# Mutating a minibinder against a HicB family antitoxin

The starting design is an 86-residue minibinder that lays two helices against a type II toxin-antitoxin system HicB family antitoxin from a Candidatus Woesearchaeota archaeon. Its first helix rests on the target's strands, while its second lies mostly against the target's helices.

Target sequence: MAKELILTVIVKKEQGGYSSWCPELDVASQGDSVEEAKINLKEAVECHVETMVEQGDIDLLLDMLGITKEQLKKKFIIPESFSGTFDIALSI

Starting binder: ESVLARFMIELQRRLGMPAVELYRELREFIVDIHKFINEAKKRLREAAERGSEEEVERIKEEATEEIARRMRAELAEVKRRRAAAQ

This is the structural model for those sequences.
Amino acid sequence: MAKELILTVIVKKEQGGYSSWCPELDVASQGDSVEEAKINLKEAVECHVETMVEQGDIDLLLDMLGITKEQLKKKFIIPESFSGTFDIALSI
Amino acid sequence: ESVLARFMIELQRRLGMPAVELYRELREFIVDIHKFINEAKKRLREAAERGSEEEVERIKEEATEEIARRMRAELAEVKRRRAAAQ
């Protein structure tokens, strides 16, 4: 049965390209465009997760995702994340 | 981003390697670094609960130095393997 793991991608414009980062699993890649950096990241994350499972690094995987073993058995696995905004006052 | 993430990006750029190949080749190093960080976090939490500022700072310094040492060693090893393969 196929499972879907929902993860975060952060892409930054850098000198000469883009970097990409998956904060939940601490995997990073790069590319010459936003889309390339995302695709390369996705491939690396998929391989890394599969290898961690195959090599029995399940406890580390669960810890990094912030989920339980029971949650890993579900078809859709969504690590909890929170985002928001705040403002600051600037004197310029 | 983490120090390890930046290290992996720079390796990809310096060596011209796809991320998937590096994460496969360096799998044990990456897993070991994360396990080391988790253990260091546990030690820091315990030292903080004891109220020992001295231990907290010592653990931070030792962990930072050890991570840097492991990254330098891994870079050297990757370079050696690639030179031998040519």
């Amino acid at each position: 049965m196929a499972k879907e793991l929902i993860l975060t991608v952060i892409v930054k414009k850098e000198q000469g390209g883009y970097s990409s980062w998956c904060p939940e699993l601490d995997v990073a890649s790069q590319g010459d465009s936003v889309e390339e950096a995302k695709i390369n990241l996705k491939e690396a994350v998929e391989c890394h997760v599969e290898t961690m499972v195959e090599q029995g690094d399940i406890d580390l995987l669960l810890d990094m995702l912030g989920i339980t073993k029971e949650q890993l058995k579900k078809k859709f696995i969504i690590p909890e994340s929170f985002s928001g905004t705040f403002d600051i006052a600037l004197s310029i | 981003e983490s120090v390890l993430a930046r290290f992996m990006i720079e390796l990809q750029r310096r060596l011209g390697m796809p991320a998937v190949e590096l994460y496969r080749e360096l799998r044990e190093f990456i897993v070991d670094i994360h396990k080391f960080i988790n253990e260091a976090k546990k030690r820091l939490r315990e030292a903080a609960e004891r109220g020992s500022e001295e231990e907290v700072e010592r653990i931070k310094e030792e962990a930072t130095e050890e991570i840097a040492r492991r990254m330098r060693a891994e870079l050297a090893e990757v370079k050696r393997r690639r030179a031998a393969a040519q």

All structures and binding outcomes here come from computer prediction, and none from experiment. Each design mutates the incumbent, the best binder so far, and is compared with it.

## 1. What does alanine in place of Gln12 do?

The binder's Gln12, in the first helix, hydrogen-bonds to target Ser29 and the backbone of Ala28. With alanine, predicted affinity is far lower. No reliable placement on the target emerges, probably because a methyl group offers the strand no hydrogen bond.

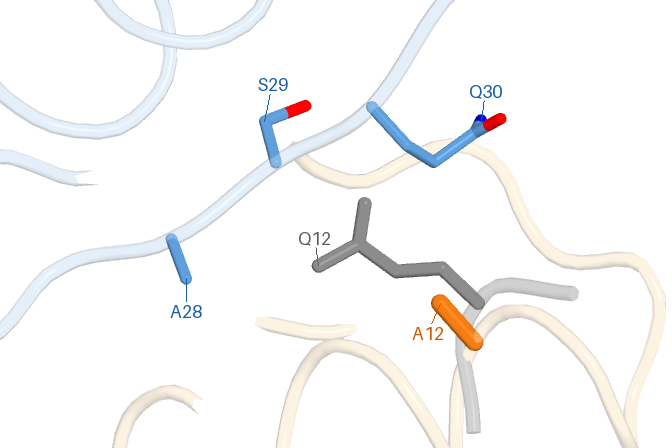
Alanine in place of Gln12, overlaid on the earlier pose near target Ala28, Ser29 and Gln30, with the old side chain gray, the new one orange and the target blue. Throughout, dashed lines are the polar contacts of just the one model drawn; the text goes by what most predictions agree on, which may be fewer bonds.

## 2. What about histidine in place of Arg13, with lysine in place of Tyr23?

Arg13 forms a salt bridge with target Glu14 and touches Gln30. Tyr23, in the second helix, lies against target Val27 and His48 and hydrogen-bonds to the Ala28 backbone. Computed binding drops sharply. The binder's position becomes uncertain, and either mutation could be responsible.

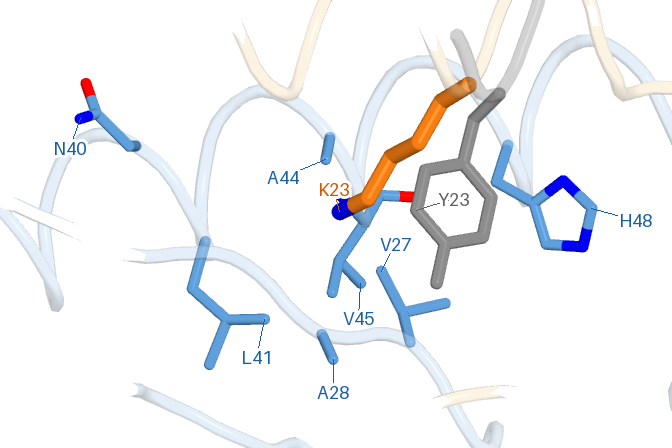
Lysine in place of Tyr23, overlaid on the earlier pose near target Val27, Ala28 and His48.

## 3. How does serine in place of Ile9 fare?

Ile9, in the first helix, rests on target Ala28. This design comes out far behind in the prediction. It has no dependable bound arrangement, suggesting that a small polar side chain cannot replace this hydrophobic contact.

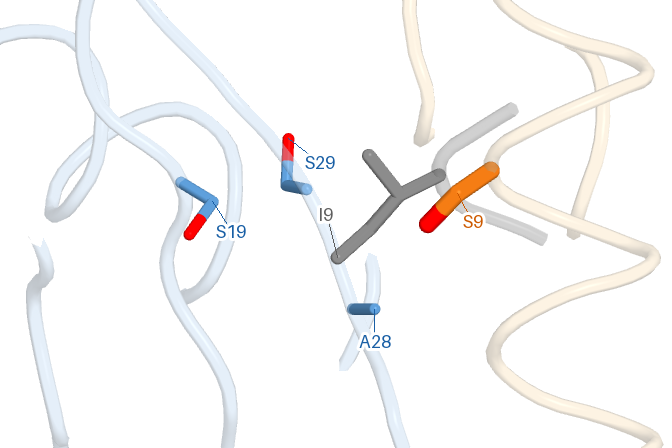
Serine in place of Ile9, near target Ser19, Ala28 and Ser29.

## 4. What happens with valine in place of Asn38?

Asn38, in the second helix, hydrogen-bonds to target Asp63. Computed binding goes up, and this becomes the incumbent. Valine sits against Asp63 without the hydrogen bond. That bond may have been worth little in competition with water, though the contacts do not explain the gain.

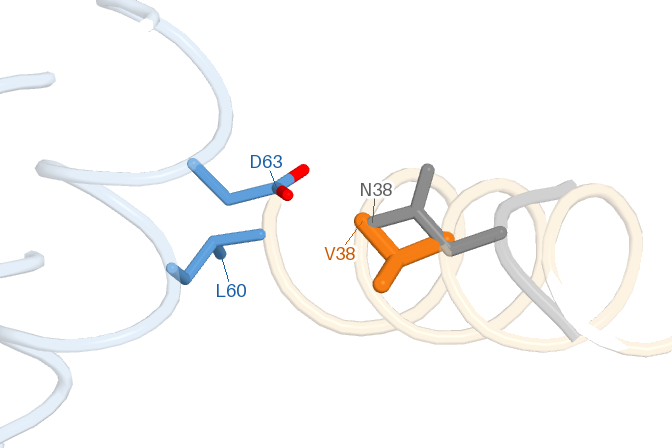
Valine in place of Asn38, near target Leu60 and Asp63.

## 5. What follows from methionine in place of Leu4?

Leu4, early in the first helix, only grazes target Asp26. Predicted affinity is essentially unchanged, so leucine stays. Methionine makes the same faint contact, and one uncharged, greasy side chain seems to serve as well as the other.

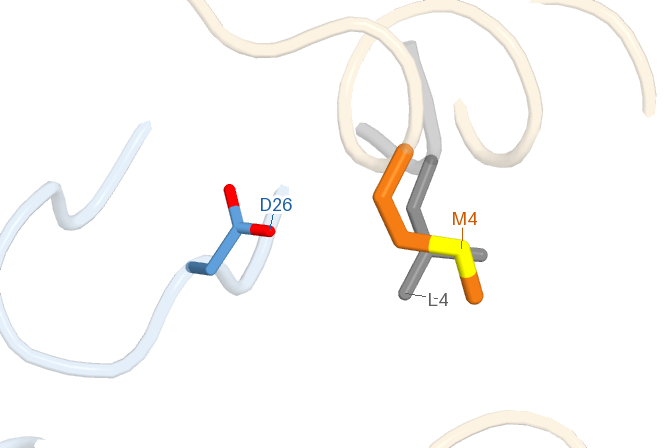
Methionine in place of Leu4, near target Asp26.

## 6. What do tyrosine in place of Arg13 and asparagine in place of Lys35 do?

Arg13 pairs with target Glu14 and touches Gln30, while Lys35 pairs with target Asp57 and touches Leu60. The design comes out behind in the prediction. Tyrosine keeps the Gln30 contact, and asparagine hardly reaches Leu60. Losing both salt bridges may be the cause, but their shares cannot be separated.

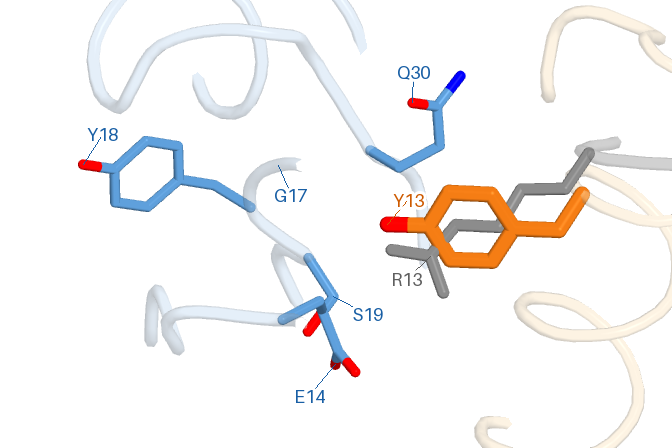
Tyrosine in place of Arg13, near target Glu14, Ser19 and Gln30.

## 7. How about tryptophan in place of both Arg6 and Arg13?

Both arginines form salt bridges with target Glu14. Arg6 also sits near the like-charged target Lys12, and Arg13 touches Gln30. Predicted affinity is higher, and both mutations are carried forward.

The two rings lie against Glu14, Trp13 also contacts and hydrogen-bonds to Gln30, and the binder's Glu1 gains a hydrogen bond to target Ser19. Broader packing and relief of the repulsion plausibly outweigh the lost salt bridges, though neither tryptophan can be credited alone.

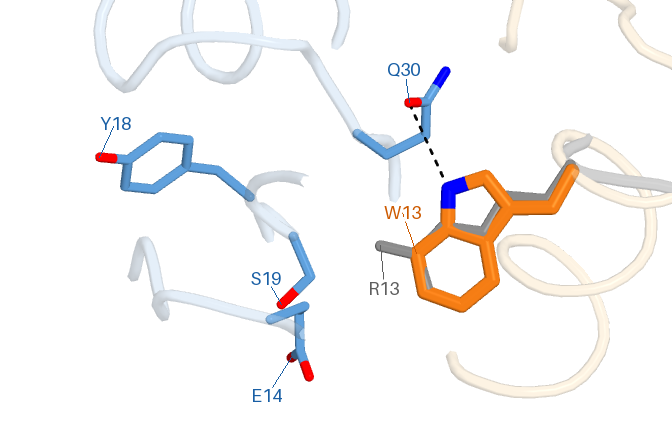
Tryptophan in place of Arg13, near target Glu14, Ser19 and Gln30.

## 8. What is the effect of lysine in place of Leu4?

Leu4 is just within reach of target Asp26. Computed binding goes down steeply. Despite the nearby acid, the prediction finds no settled complex. Since methionine is tolerated, the position may need hydrophobic character, perhaps to support the binder's own fold.

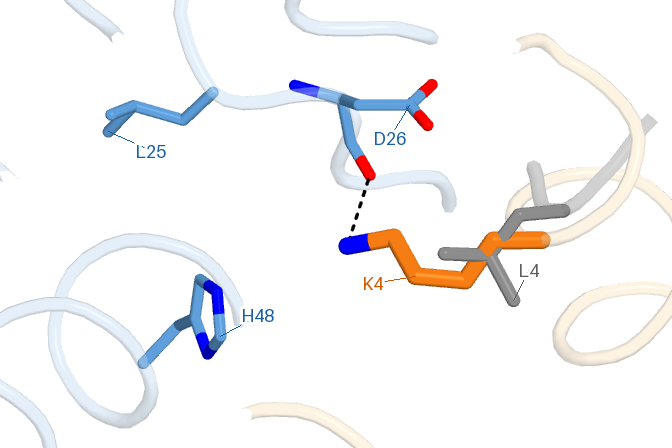
Lysine in place of Leu4, near target Leu25, Asp26 and His48.

## 9. What does threonine in place of Val20 change?

Val20, in the second helix, lies against Glu43 and Cys47 on a target helix. Predicted affinity is much lower. Threonine touches Glu43 and Ala44 but leaves Cys47, and other contacts along the second helix shift. The two side chains are similar in shape, so the likely cost is a hydroxyl where a methyl group fits better.

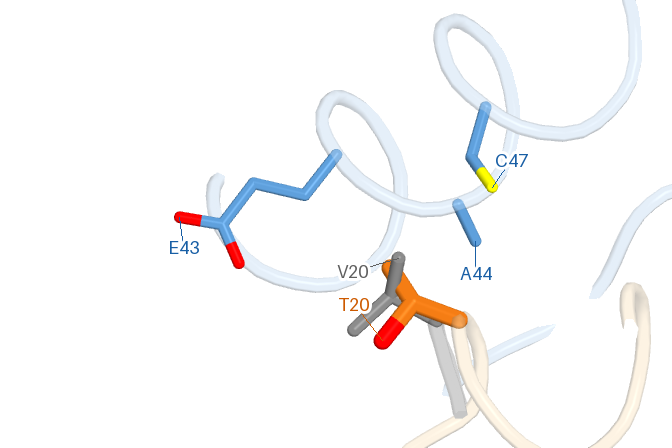
Threonine in place of Val20, near target Glu43, Ala44 and Cys47.

## 10. What comes of serine in place of Gln12, with aspartate in place of Glu28?

Gln12 hydrogen-bonds to target Ala28 and Ser29 and touches Gln30, while Glu28 only brushes target Gln55. The design comes out about level in the prediction, and the incumbent stays.

Ser12 hydrogen-bonds to Gln30, and Asp28 to Gln55. Set beside the alanine result, this suggests position 12 needs a hydrogen-bonding group, although Asp28 could be offsetting a loss.

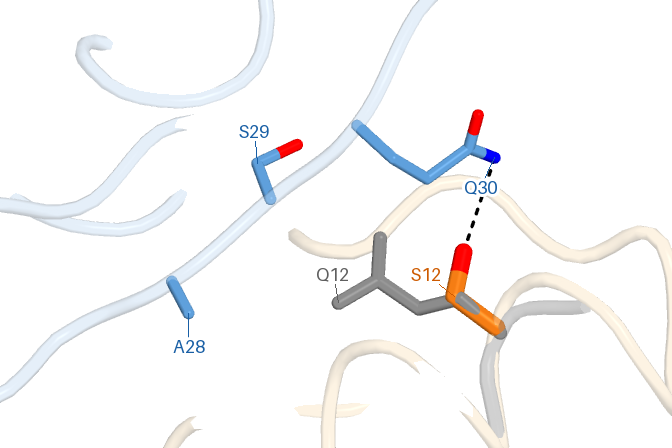
Serine in place of Gln12, near target Ala28, Ser29 and Gln30.

## 11. How does the binder respond to serine in place of Ala5?

Ala5, in the first helix, lightly touches target Trp21, Asp26 and Ala28. Computed binding falls a long way. Serine makes the same light contacts, but the binder's Trp6 leaves target Glu14, Gln12 loses its bond to target Ser29, and Lys35 leaves target Leu60. Even a small polar addition here may disturb how the binder sits.

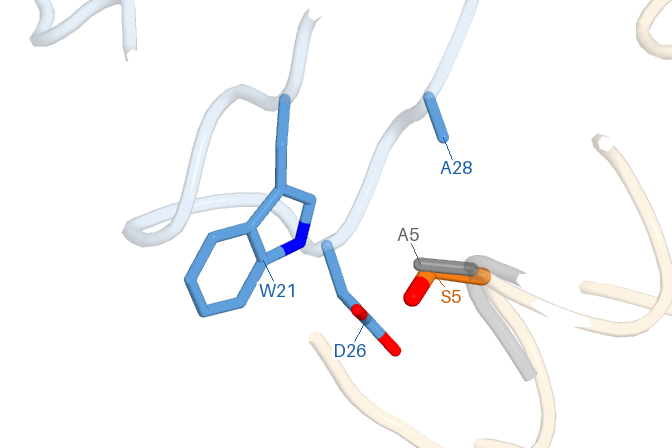
Serine in place of Ala5, near target Trp21, Asp26 and Ala28.

## 12. What does arginine in place of Tyr23 do?

In the incumbent, Tyr23 contacts target Val27 and Ala44 and hydrogen-bonds to the Ala28 backbone. Arginine comes out far behind in the prediction. As in the design containing Lys23, no trustworthy pose appears. This partly nonpolar spot between strand and helix probably favors a ring over a flexible, charged chain.

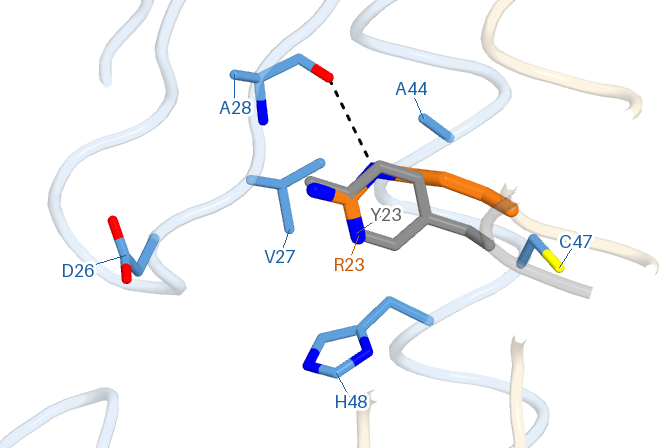
Arginine in place of Tyr23, near target Val27, Ala28, Ala44 and His48.

## 13. And tyrosine in place of Arg27?

Arg27, in the second helix, rests on target Thr51. Predicted affinity is higher with tyrosine, making this the incumbent. The ring contacts target His48, Thr51, Met52 and Gln55, and the side chain hydrogen-bonds to Asp57. It appears to fill a patch that arginine leaves mostly uncovered, with its hydroxyl suiting the polar rim.

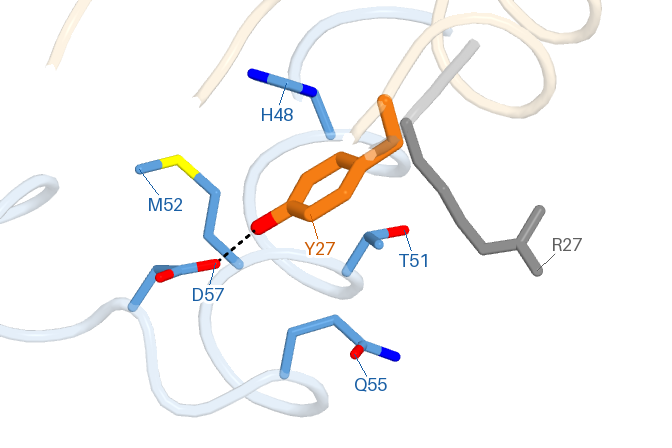
Tyrosine in place of Arg27, near target His48, Thr51, Met52, Gln55 and Asp57.

## 14. What happens with phenylalanine in place of Ile9?

Ile9 still sits on target Ala28. Computed binding goes down. The ring instead reaches target Glu14, Ser19 and Gln30, while the binder's Trp6 loses Glu14 and Glu1 loses its bond to Ser19. Phenylalanine may crowd its neighbors, which, together with the serine result, points to a medium-sized hydrophobic residue.

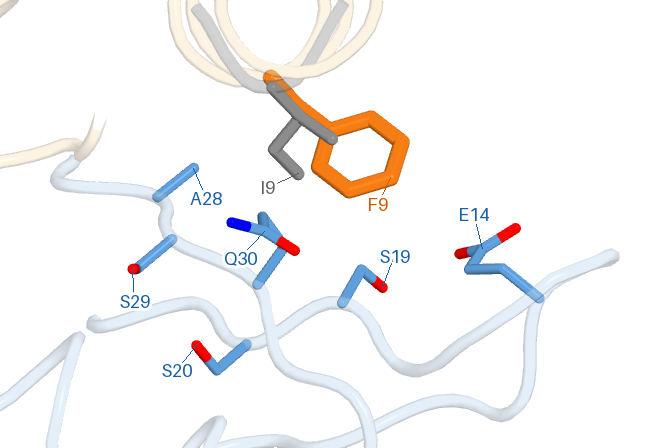
Phenylalanine in place of Ile9, near target Glu14, Ser19, Ala28 and Gln30.

## 15. How does methionine in place of Val31 compare?

Val31, in the second helix, lies against target Leu60. This design comes out behind in the prediction. Methionine contacts target Met52 instead, and the binder's His34 loses its hydrogen bond to target Asp26. The longer chain seems to fit less well than compact valine.

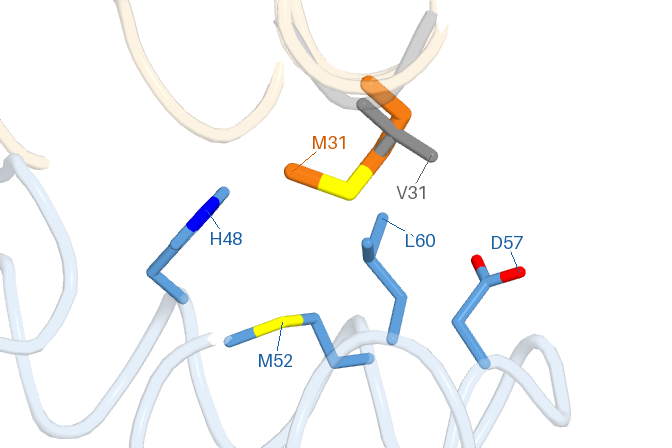
Methionine in place of Val31, near target Met52, Asp57 and Leu60.

## 16. What about glutamate in place of Val31?

Valine supplies a nonpolar contact with target Leu60. With glutamate, predicted affinity is lower. It too leaves Leu60, and it lands against target Asp57, where repulsion between the acids probably adds to the cost.

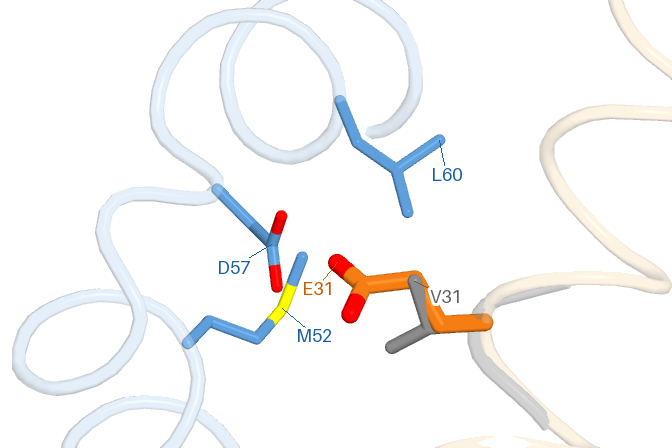
Glutamate in place of Val31, near target Met52, Asp57 and Leu60.

## 17. What results from asparagine in place of Ala5?

Ala5 makes only glancing contact with target Trp21, Asp26 and Ala28. Computed binding goes down greatly. Asparagine presses on Trp21 and Ala28 and hydrogen-bonds to Asp26, but the binder's Glu1 loses its salt bridge to target Lys12 and its bond to Ser19. As with serine, a larger, polar side chain seems to cost contacts elsewhere.

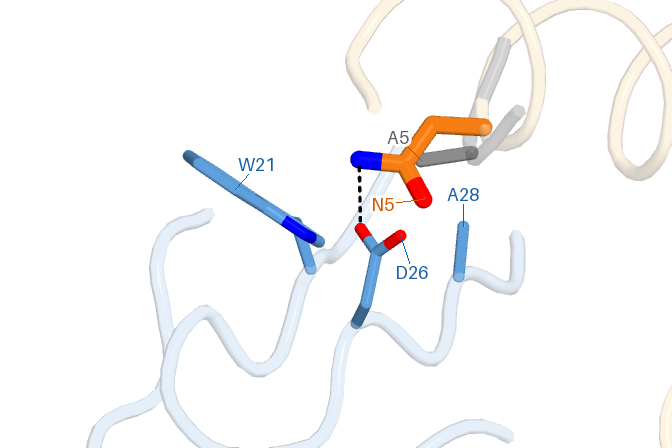
Asparagine in place of Ala5, near target Trp21, Asp26 and Ala28.

## 18. What does arginine in place of Leu4 bring?

Leu4 has only its marginal contact with target Asp26. The design comes out far behind in the prediction. Arginine forms a salt bridge with Asp26, but the binder's His34 trades that residue for a bond to target Asp63, and Lys35 loses its pairing with target Asp57. A positive charge here may compete with His34, or, as suggested for lysine, remove needed hydrophobic support.

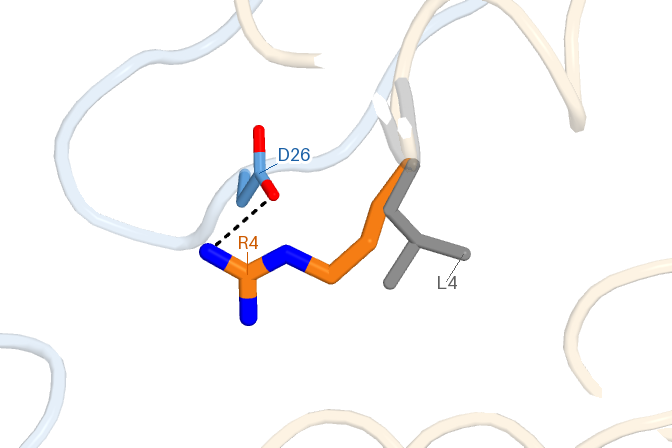
Arginine in place of Leu4, near target Asp26.

## Which design is best overall?

Design 13 is best, with far higher predicted affinity than the start and a confidently modelled interface. It carries tryptophan in place of Arg6 and Arg13, tyrosine in place of Arg27, and valine in place of Asn38.

Final binder: ESVLAWFMIELQWRLGMPAVELYRELYEFIVDIHKFIVEAKKRLREAAERGSEEEVERIKEEATEEIARRMRAELAEVKRRRAAAQ

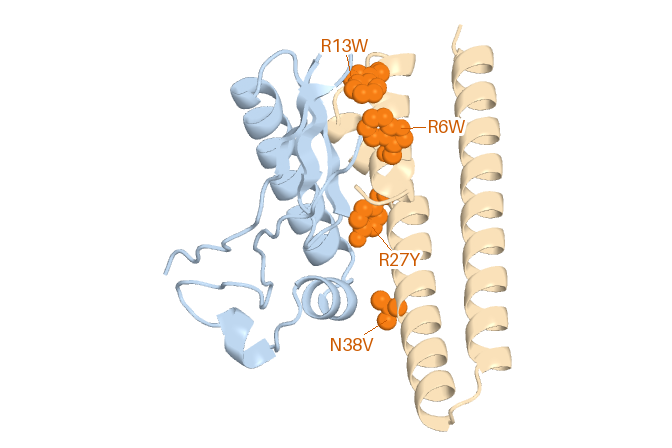
The final complex, with the target pale blue, the binder pale orange and the side chains that differ from the start as orange spheres.

## What does this target want from a binder?

Along the target's strands, the predictions favor alanine at binder position 5, a medium-sized hydrophobe at 9 against Ala28, and a hydrogen-bonding side chain at 12. Tryptophans at 6 and 13, tested only together, suit the surface around target Glu14 and Gln30.

On the binder's second helix, they favor tyrosines at 23 and 27, near target His48, and compact valines at 20 and 31, against target Cys47 and Leu60. Valine is also preferred to asparagine at 38, though it is not a main contact in the final complex. The binder's Glu1, His34 and Lys35 keep their polar links to target Lys12, Asp26 and Asp57, and several weaker designs in the prediction lose one or more of these.

The predictions disfavor positive charge at binder positions 4 and 23, polar replacements at 5, 9 and 20, a bulky ring at 9, and longer or acidic side chains at 31. A new hydrogen bond or salt bridge is a poor trade when it comes with the loss of established contacts.